# Antibody Fv replacements against a DUF6471 protein

The target was a DUF6471 domain-containing protein from Betaproteobacteria: MVAVRRDWNIEARRLLKREMASAGVGYEELSAALLLQGLNLSPKVLANKVNRGTFTLAFFMQCMAILKVGQVRLA

Starting Fv, numbered sequentially along its heavy (H:) and light (L:) chains: VH: QVQLVQSGSELKKPGASVKVSCKASEYTKKRHAANWVKQAPGQGFEWMGWITAVKGDSTYAQGFTGRFVFSLDTSVSTAYLQISSLKAEDTATYYCANPTHKGEEYWGQGTTVTVSS VL: DVVMTQTPPSLPVNPGEPASISCRSSQSLLNYLGDTLLHWYLQKPGQSPQLLIYKASNRFSGVPDRFSGSGSGTDFTLKISWVEAEDVGVYFCSQNVQGQLTFGGGTKLEIK

This is the structural model for those sequences.
């Protein structure tokens, strides 16, 4: 039996993608909203940042504010 | 180069409504956001708020709630500002403005709404 | 809200002389990605605003090199090393940190 190790970068990626999917928001929409707030991330650059899963908590919280998410389930 | 082209200037009576459009020309991409700015004659700029393509993601600055409605039609890359129950104090030039990838802001040419009896 | 305080409100200048305009923000304009989101515009009489300087110090394409921007954090300066008649108009700073677009009160530059 092989133990499954958690990769926290993958977990962070999954969490942010889950909230995007639940809100029906793609990278184009999220990129435009972030740009209004001064974060210049093209849709491709944004997608790469999300997929790496190494984004800061500040970035994550800004995304949650845009998505209108006040509470995030970690399971 | 992106250009923001606004609808033509309008003369209105008090109590009427106006809908200003702002189209991103020479765009192959859908438009996902807009800022709106008011400049009364001889005055500085007053930020009215913004709208994005994210559902429910709009913000109206203080003083611009109620009679002012932003909308966005991403399929034609056009943002709209609707002002209802027009008052004399609404006489102004209205600009749409968009940030760019470089952190700049592009501005439309402005739409002058004149409210007079 | 980020409050932008711009001075002076009026700036009479002789042709060929330098001019300096100050803009102060109530909060840092540096975002967590390292960009300083302070921009300078000129609105010539009867025209829409035109961009001069973006991100505090970057001259926009086509803007003469007599225009320069400097500053960081909360204190910013636009300098014109020599004023020409075509520079007449209202200068203003703007910021777009954290989803609010706010403006300085403007500086009306006039030829004496």
């Amino acid at each position: 039996m092989v133990a499954v190790r958690r990769d926290w970068n993958i977990e962070a990626r999954r969490l942010l993608k889950r909230e995007m999917a639940s809100a029906g928001v793609g990278y184009e929409e999220l990129s435009a909203a972030l740009l209004l707030q001064g974060l210049n991330l093209s849709p491709k650059v944004l997608a790469n940042k999300v997929n790496r899963g190494t984004f800061t908590l500040a970035f994550f919280m800004q995304c949650m504010a845009i998505l209108k998410v006040g509470q995030v389930r970690l399971a | 180069q992106v250009q923001l082209v606004q609808s033509g200037s309008e003369l209105k009576k008090p109590g009427a409504s106006v809908k200003v459009s702002c189209k991103a020309s020479e765009y192959t991409k859908k438009r996902h956001a807009a800022n709106w700015v008011k400049q009364a004659p001889g005055q500085g700029f007053e930020w009215m708020g913004w709208i994005t393509a994210v559902k429910g993601d709009s913000t109206y600055a203080q003083g611009f709630t109620g009679r002012f409605v932003f909308s966005l039609d991403t399929s034609v890359s056009t943002a709209y500002l609707q002002i209802s129950s027009l008052k004399a104090e609404d006489t102004a030039t209205y600009y749409c403005a968009n940030p760019t990838h470089k952190g700049e802001e592009y501005w439309g040419q402005g739409t002058t709404v004149t409210v007079s009896s | 809200d980020v409050v932008m305080t711009q001075t002076p409100p009026s700036l009479p200048v002789n042709p060929g002389e330098p001019a300096s305009i100050s803009c102060r923000s109530s909060q840092s304009l540096l975002n967590y990605l390292g960009d300083t989101l302070l921009h300078w515009y000129l609105q010539k009489p009867g025209q829409s605003p035109q961009l001069l300087i973006y991100k505090a110090s970057n001259r926009f394409s086509g803007v003469p090199d007599r225009f320069s921007g400097s500053g960081s954090g909360t204190d910013f300066t636009l300098k014109i090393s020599w004023v020409e008649a075509e520079d007449v108009g209202v200068y203003f700073c703007s910021q777009n940190v954290q989803g609010q677009l706010t403006f300085g009160g403007g500086t009306k530059l006039e030829i004496k």

All structures and binding effects described here were predicted by computation, and none was measured.

## Heavy-chain loops and CDR-L1

Trial 1 combined H:p.Trp50Asn and H:p.His101Pro. The tryptophan lay against target Leu36, while the histidine hydrogen-bonded to target Asn40 and touched Ser42. The predicted result was improved binding, and both replacements entered the parent sequence. H:Asn50 still met Leu36, whereas H:Pro101 only grazed Leu35 and Asn40. Proline may have stiffened the loop, but neither replacement could be credited alone.

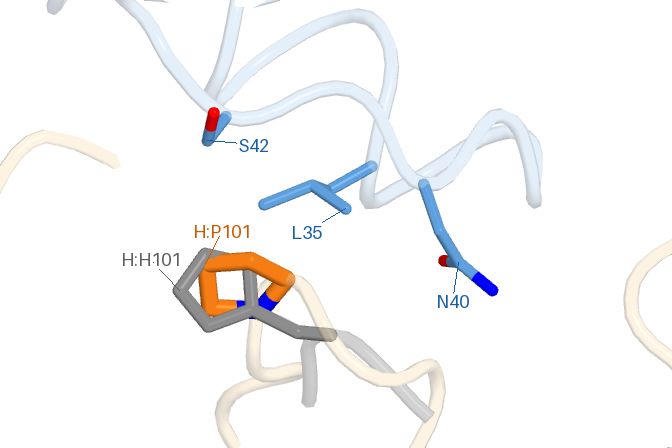
H:p.His101Pro near target Leu35, Asn40 and Ser42, with the old side chain gray, the new one orange and target residues blue. Throughout, dashed lines are the polar contacts of just the one model drawn; a bond that most other predictions lack is treated as absent in the text.

Trial 2, L:p.Tyr32Gln, replaced a tyrosine that touched target Ala58 and hydrogen-bonded to Gln62. The computed verdict was roughly steady binding, so the parent sequence stood. Glutamine met target Leu39 instead. L:Leu33 gained target Leu41 while H:His32 lost Glu28 and Ala32, changes that perhaps cancelled out.

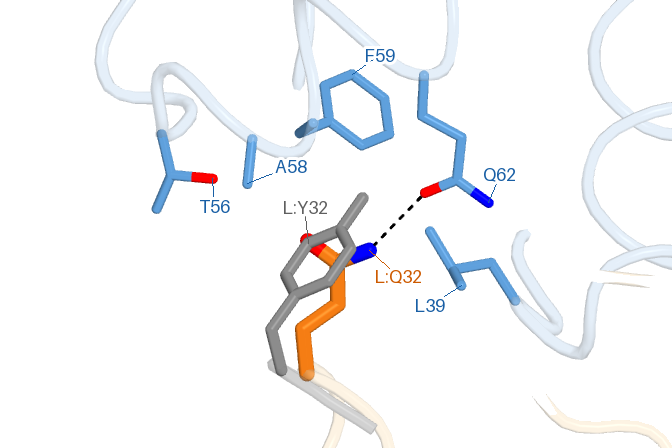
L:p.Tyr32Gln among target Leu39, Ala58, Phe59 and Gln62.

Trial 3 paired L:p.Tyr32Arg, at that same tyrosine, with L:p.Asn96Ser, whose asparagine skimmed target Leu35 through Gly38. Binding dropped sharply, per the model. The complex could not be placed confidently, leaving the cause unresolved.

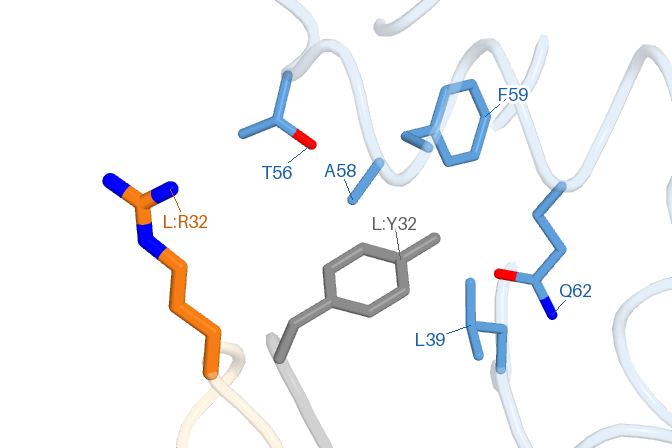
L:p.Tyr32Arg laid onto the parent's pose, near target Leu39, Ala58 and Gln62.

Trial 4 made H:p.Gly103Trp, where glycine scarcely reached target Asn40. Modelled in complex, the variant seemed a weaker binder. Tryptophan rested against target Leu35, but its bulk or reduced backbone freedom may have strained CDR-H3.

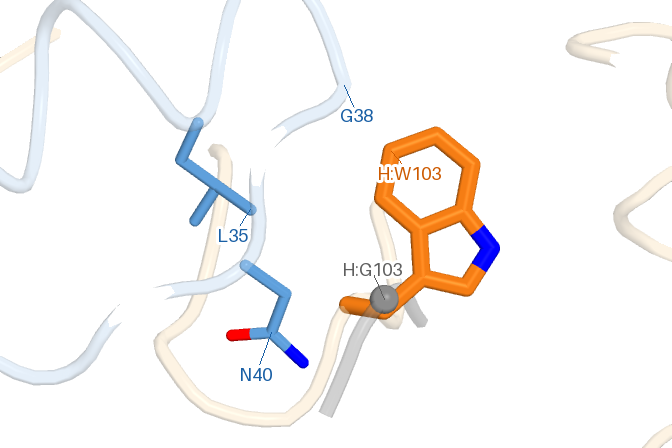
H:p.Gly103Trp near target Leu35, Gly38 and Asn40.

Trial 5 joined H:p.Asn35Asp and H:p.Thr100Phe, at residues that brushed target Leu36 and Leu35, respectively. Taking on both was predicted to bring a large loss of binding. No reliable arrangement emerged to show whether the new charge or the large ring was responsible.

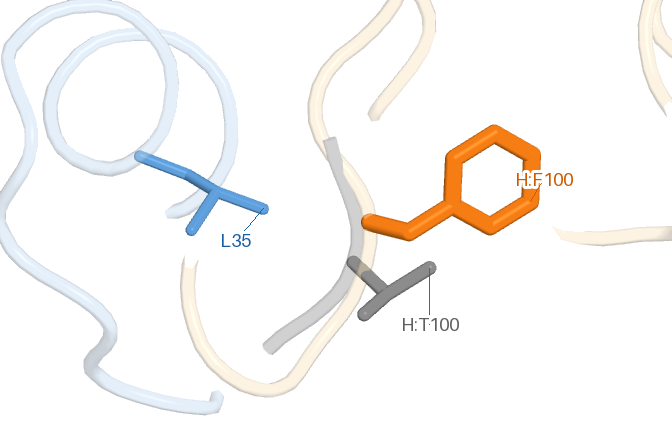
H:p.Thr100Phe beside target Leu35.

Trial 6 introduced H:p.His32Leu and H:p.Ala33Tyr. The histidine lay against target Glu28, Glu29 and Ala32, hydrogen-bonding to Glu28, and the alanine touched Leu36. The modelled verdict was worse binding. Leucine held no lasting contact, although tyrosine covered target Ala32 and Leu36, H:Lys30 reached both glutamates and H:Arg31 reached Glu28. These gains may not have repaid the loss of histidine's polar fit to the acidic patch.

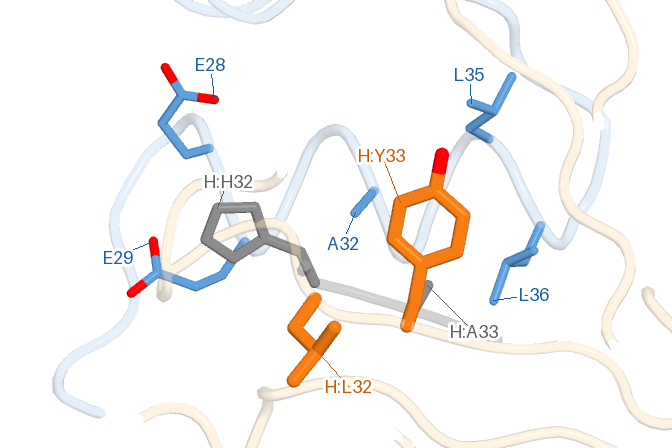
H:p.His32Leu and H:p.Ala33Tyr along target Glu28, Glu29, Ala32 and Leu36.

## CDR-H2 and CDR-L3

Trial 7, H:p.Asp57Lys, reversed the charge of a residue salt-bridged to target Lys68. Binding held about steady in the model, and the parent sequence was kept. The new lysine still touched Lys68 despite their like charges, suggesting that the bridge contributed little, as is common for solvent-exposed ion pairs.

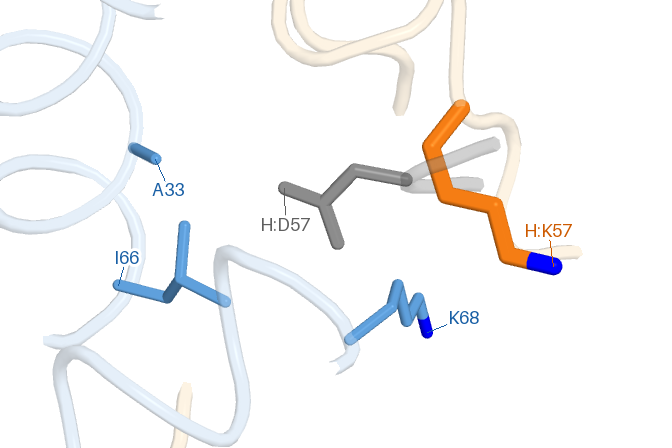
H:p.Asp57Lys near target Ala33, Ile66 and Lys68.

Trial 8 made L:p.Gly99Ser, where glycine lightly touched target Leu36 and Gln37. The modelled variant appeared to bind more weakly. Serine settled against Gln37, perhaps gaining too little to offset the loss of glycine's flexibility.

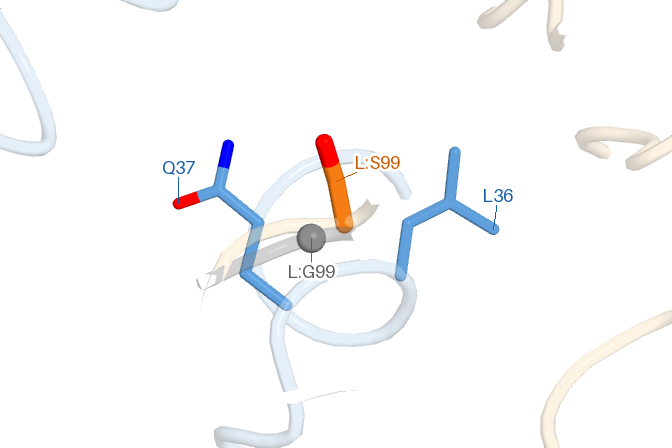
L:p.Gly99Ser beside target Leu36 and Gln37.

Trial 9, H:p.Ala53Ser, added a hydroxyl to a residue at the fringe of target Glu29. The predicted result was better binding, and the replacement joined the parent sequence. Serine also only grazed Glu29, so the contacts did not explain the gain. A small polar group may have suited this charged edge.

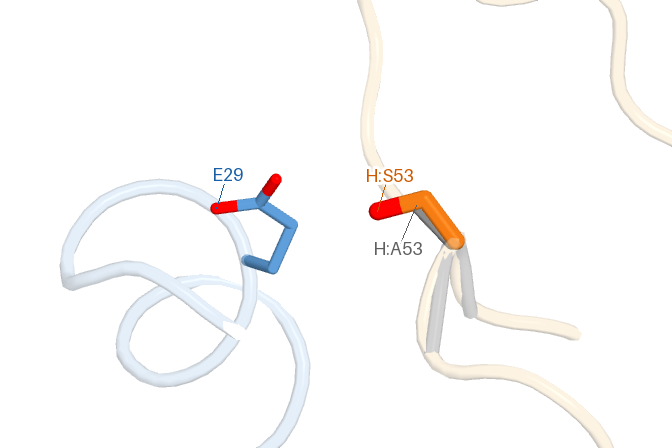
H:p.Ala53Ser beside target Glu29.

## CDR-H3 and the edge at target Glu29

Trial 10 combined H:p.Ser53Thr and H:p.Thr100Gln. The serine skimmed target Glu29, and the original threonine skimmed Leu35 and Asn40. The computed verdict was much worse binding. The new residues barely reached Glu29 and Leu35, respectively. Elsewhere, H:Val54 lost target Ile66 and L:Asn31 lost its hydrogen bond to the backbone of target Gly38, suggesting a shift across the interface.

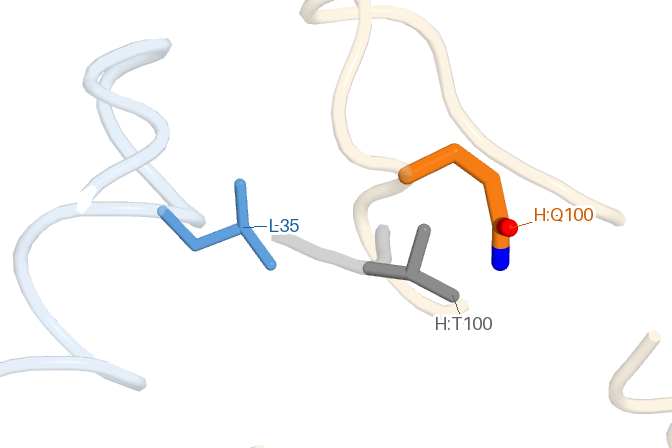
H:p.Thr100Gln beside target Leu35.

Trial 11 paired H:p.Thr100Leu with H:p.Gly103His. Both old residues brushed target Asn40, and the threonine also brushed Leu35. Binding fell steeply, per the model. Leucine stayed in marginal contact with Leu35 and histidine with Asn40, while the bond from L:Asn31 to target Gly38 disappeared. Extra bulk in CDR-H3 may have disturbed how the light chain sat.

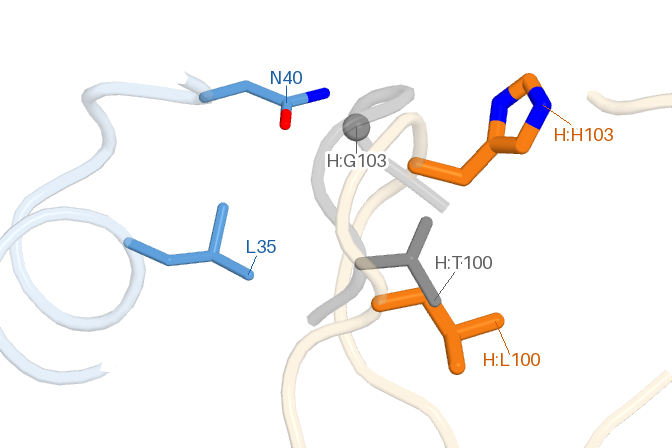
H:p.Thr100Leu and H:p.Gly103His near target Leu35 and Asn40.

Trial 12, H:p.Pro101Asp, replaced a proline that by then rested against target Leu35 and Ser42. In the modelled complex, the variant seemed a weaker binder. Aspartate traded those contacts for a hydrogen bond from its backbone to target Asn40. The proline's rigid, nonpolar ring was probably worth more than that bond.

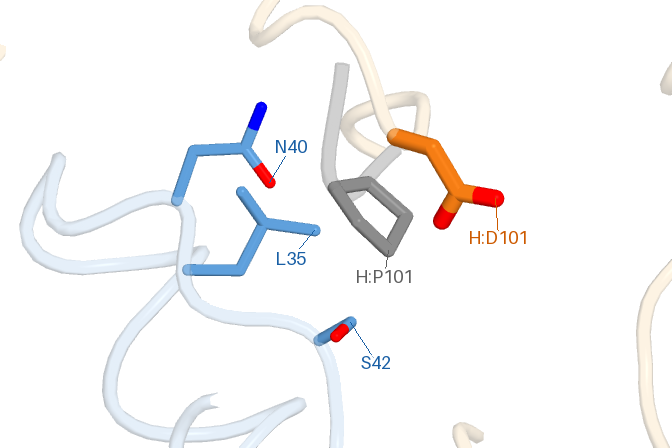
H:p.Pro101Asp near target Leu35, Asn40 and Ser42.

Trial 13 made H:p.Ser53Pro, at the serine bordering target Glu29. A loss of binding was predicted. Proline pressed against target Glu29 and Ala32, but L:Asn31 lost its bond to target Gly38. Closer contact at this edge may have cost alignment elsewhere.

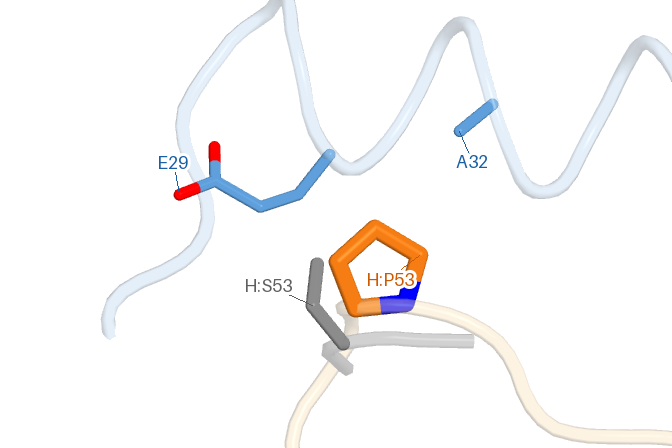
H:p.Ser53Pro beside target Glu29 and Ala32.

Trial 14 joined H:p.Ser53Gly and H:p.Gly103Ala, at residues that scarcely met target Glu29 and Asn40, respectively. The verdict was far worse predicted binding. The new glycine still grazed Glu29, and alanine made no stable contact. H:Val54 parted from target Ile66, and L:Asn31 lost its Gly38 bond. Altered flexibility in either loop could have been the cause.

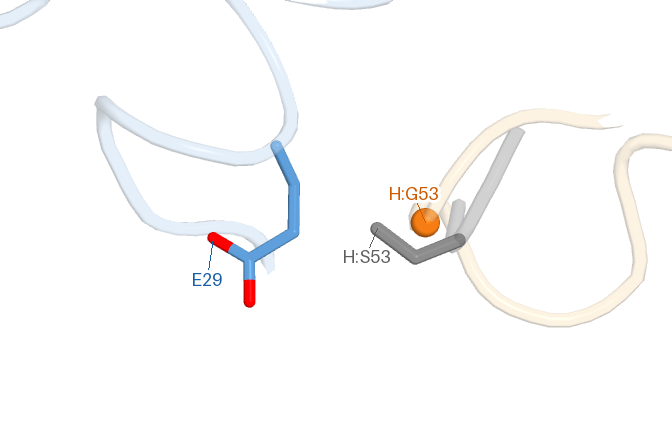
H:p.Ser53Gly beside target Glu29.

Trial 15 combined H:p.Ser53His, next to target Glu29, with H:p.Pro101Met, whose proline touched target Leu35 and Ser42. Modelled binding dropped greatly. Both side chains grew, but without a trustworthy pose, crowding remained only a guess.

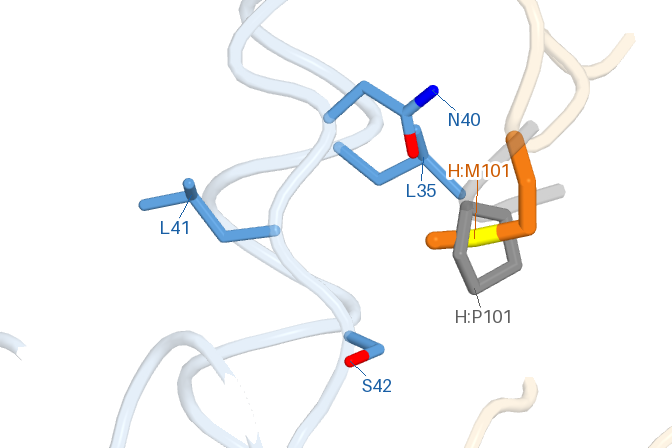
H:p.Pro101Met near target Leu35, Asn40, Leu41 and Ser42.

## Light-chain loops along target Gln37 to Leu41

Trial 16, L:p.Gly99Glu, replaced the glycine that skimmed target Leu36 and Gln37. Modelled with the target, the variant seemed a stronger binder, and it became the parent sequence. Glutamate lay against Gln37, as serine had, so that contact alone did not explain the gain. Its longer reach or its charge may have made the difference.

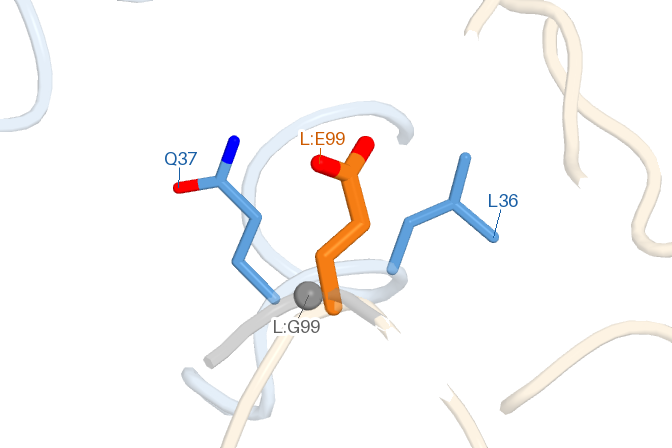
L:p.Gly99Glu beside target Leu36 and Gln37.

Trial 17 made L:p.Leu33Arg, where leucine nestled against target Leu39 and Leu41. The predicted result was a large loss of binding. Arginine kept only Leu39, and its charged group was probably a poor match for this hydrophobic pair.

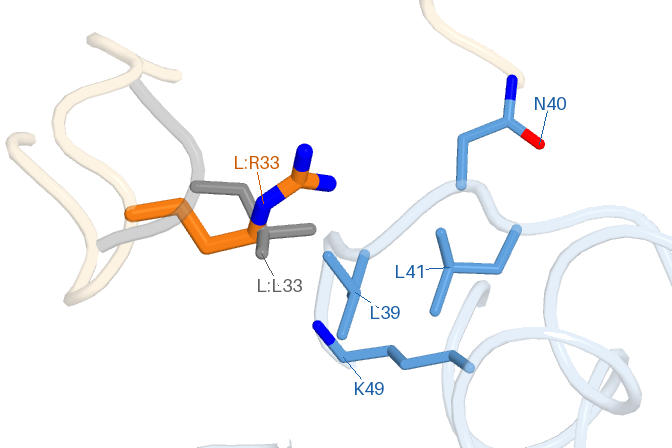
L:p.Leu33Arg near target Leu39, Asn40, Leu41 and Lys49.

## The whole interface

The best design came from trial 16 and carried H:p.Trp50Asn, H:p.Ala53Ser, H:p.His101Pro and L:p.Gly99Glu. It was predicted to bind far better than the start, with moderate confidence in the modelled interface.

Its sequence: VH: QVQLVQSGSELKKPGASVKVSCKASEYTKKRHAANWVKQAPGQGFEWMGNITSVKGDSTYAQGFTGRFVFSLDTSVSTAYLQISSLKAEDTATYYCANPTPKGEEYWGQGTTVTVSS VL: DVVMTQTPPSLPVNPGEPASISCRSSQSLLNYLGDTLLHWYLQKPGQSPQLLIYKASNRFSGVPDRFSGSGSGTDFTLKISWVEAEDVGVYFCSQNVQEQLTFGGGTKLEIK

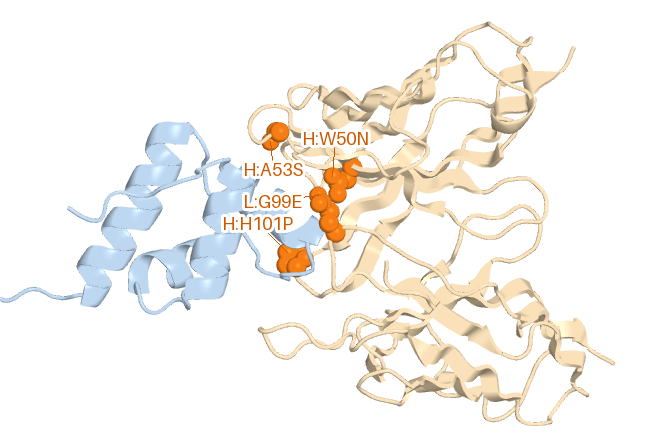
The final complex, with the target pale blue, the binder pale orange and side chains that differ from the start as orange spheres.

The predictions favored nonpolar contact with the target's leucines: H:Ala33 on Leu36, H:Pro99 on Leu35 and Leu36, H:Pro101 on Leu35 and Leu41, and L:Leu33 on Leu39 and Leu41. H:Val54 added a hydrophobic contact with target Val25 and Ile66, while the smaller, polar H:Asn50 sufficed beside Leu36.

Around these, they favored polar side chains: H:His32 and the small H:Ser53 by the target's glutamates, glutamate rather than serine at L:99 against Gln37, and L:Asn31 bonded to the Gly38 backbone, a bond lost in several variants predicted to be weaker. L:Tyr32 and H:Asp57 made clear contacts but tolerated glutamine and lysine, respectively.

They disfavored arginine at L:33, aspartate at H:101, proline at H:53 and tryptophan at H:103. Every variant that replaced H:Thr100 or H:Gly103 fared worse, though mostly in paired trials, so keeping both was the safer course even though they hardly touched the target.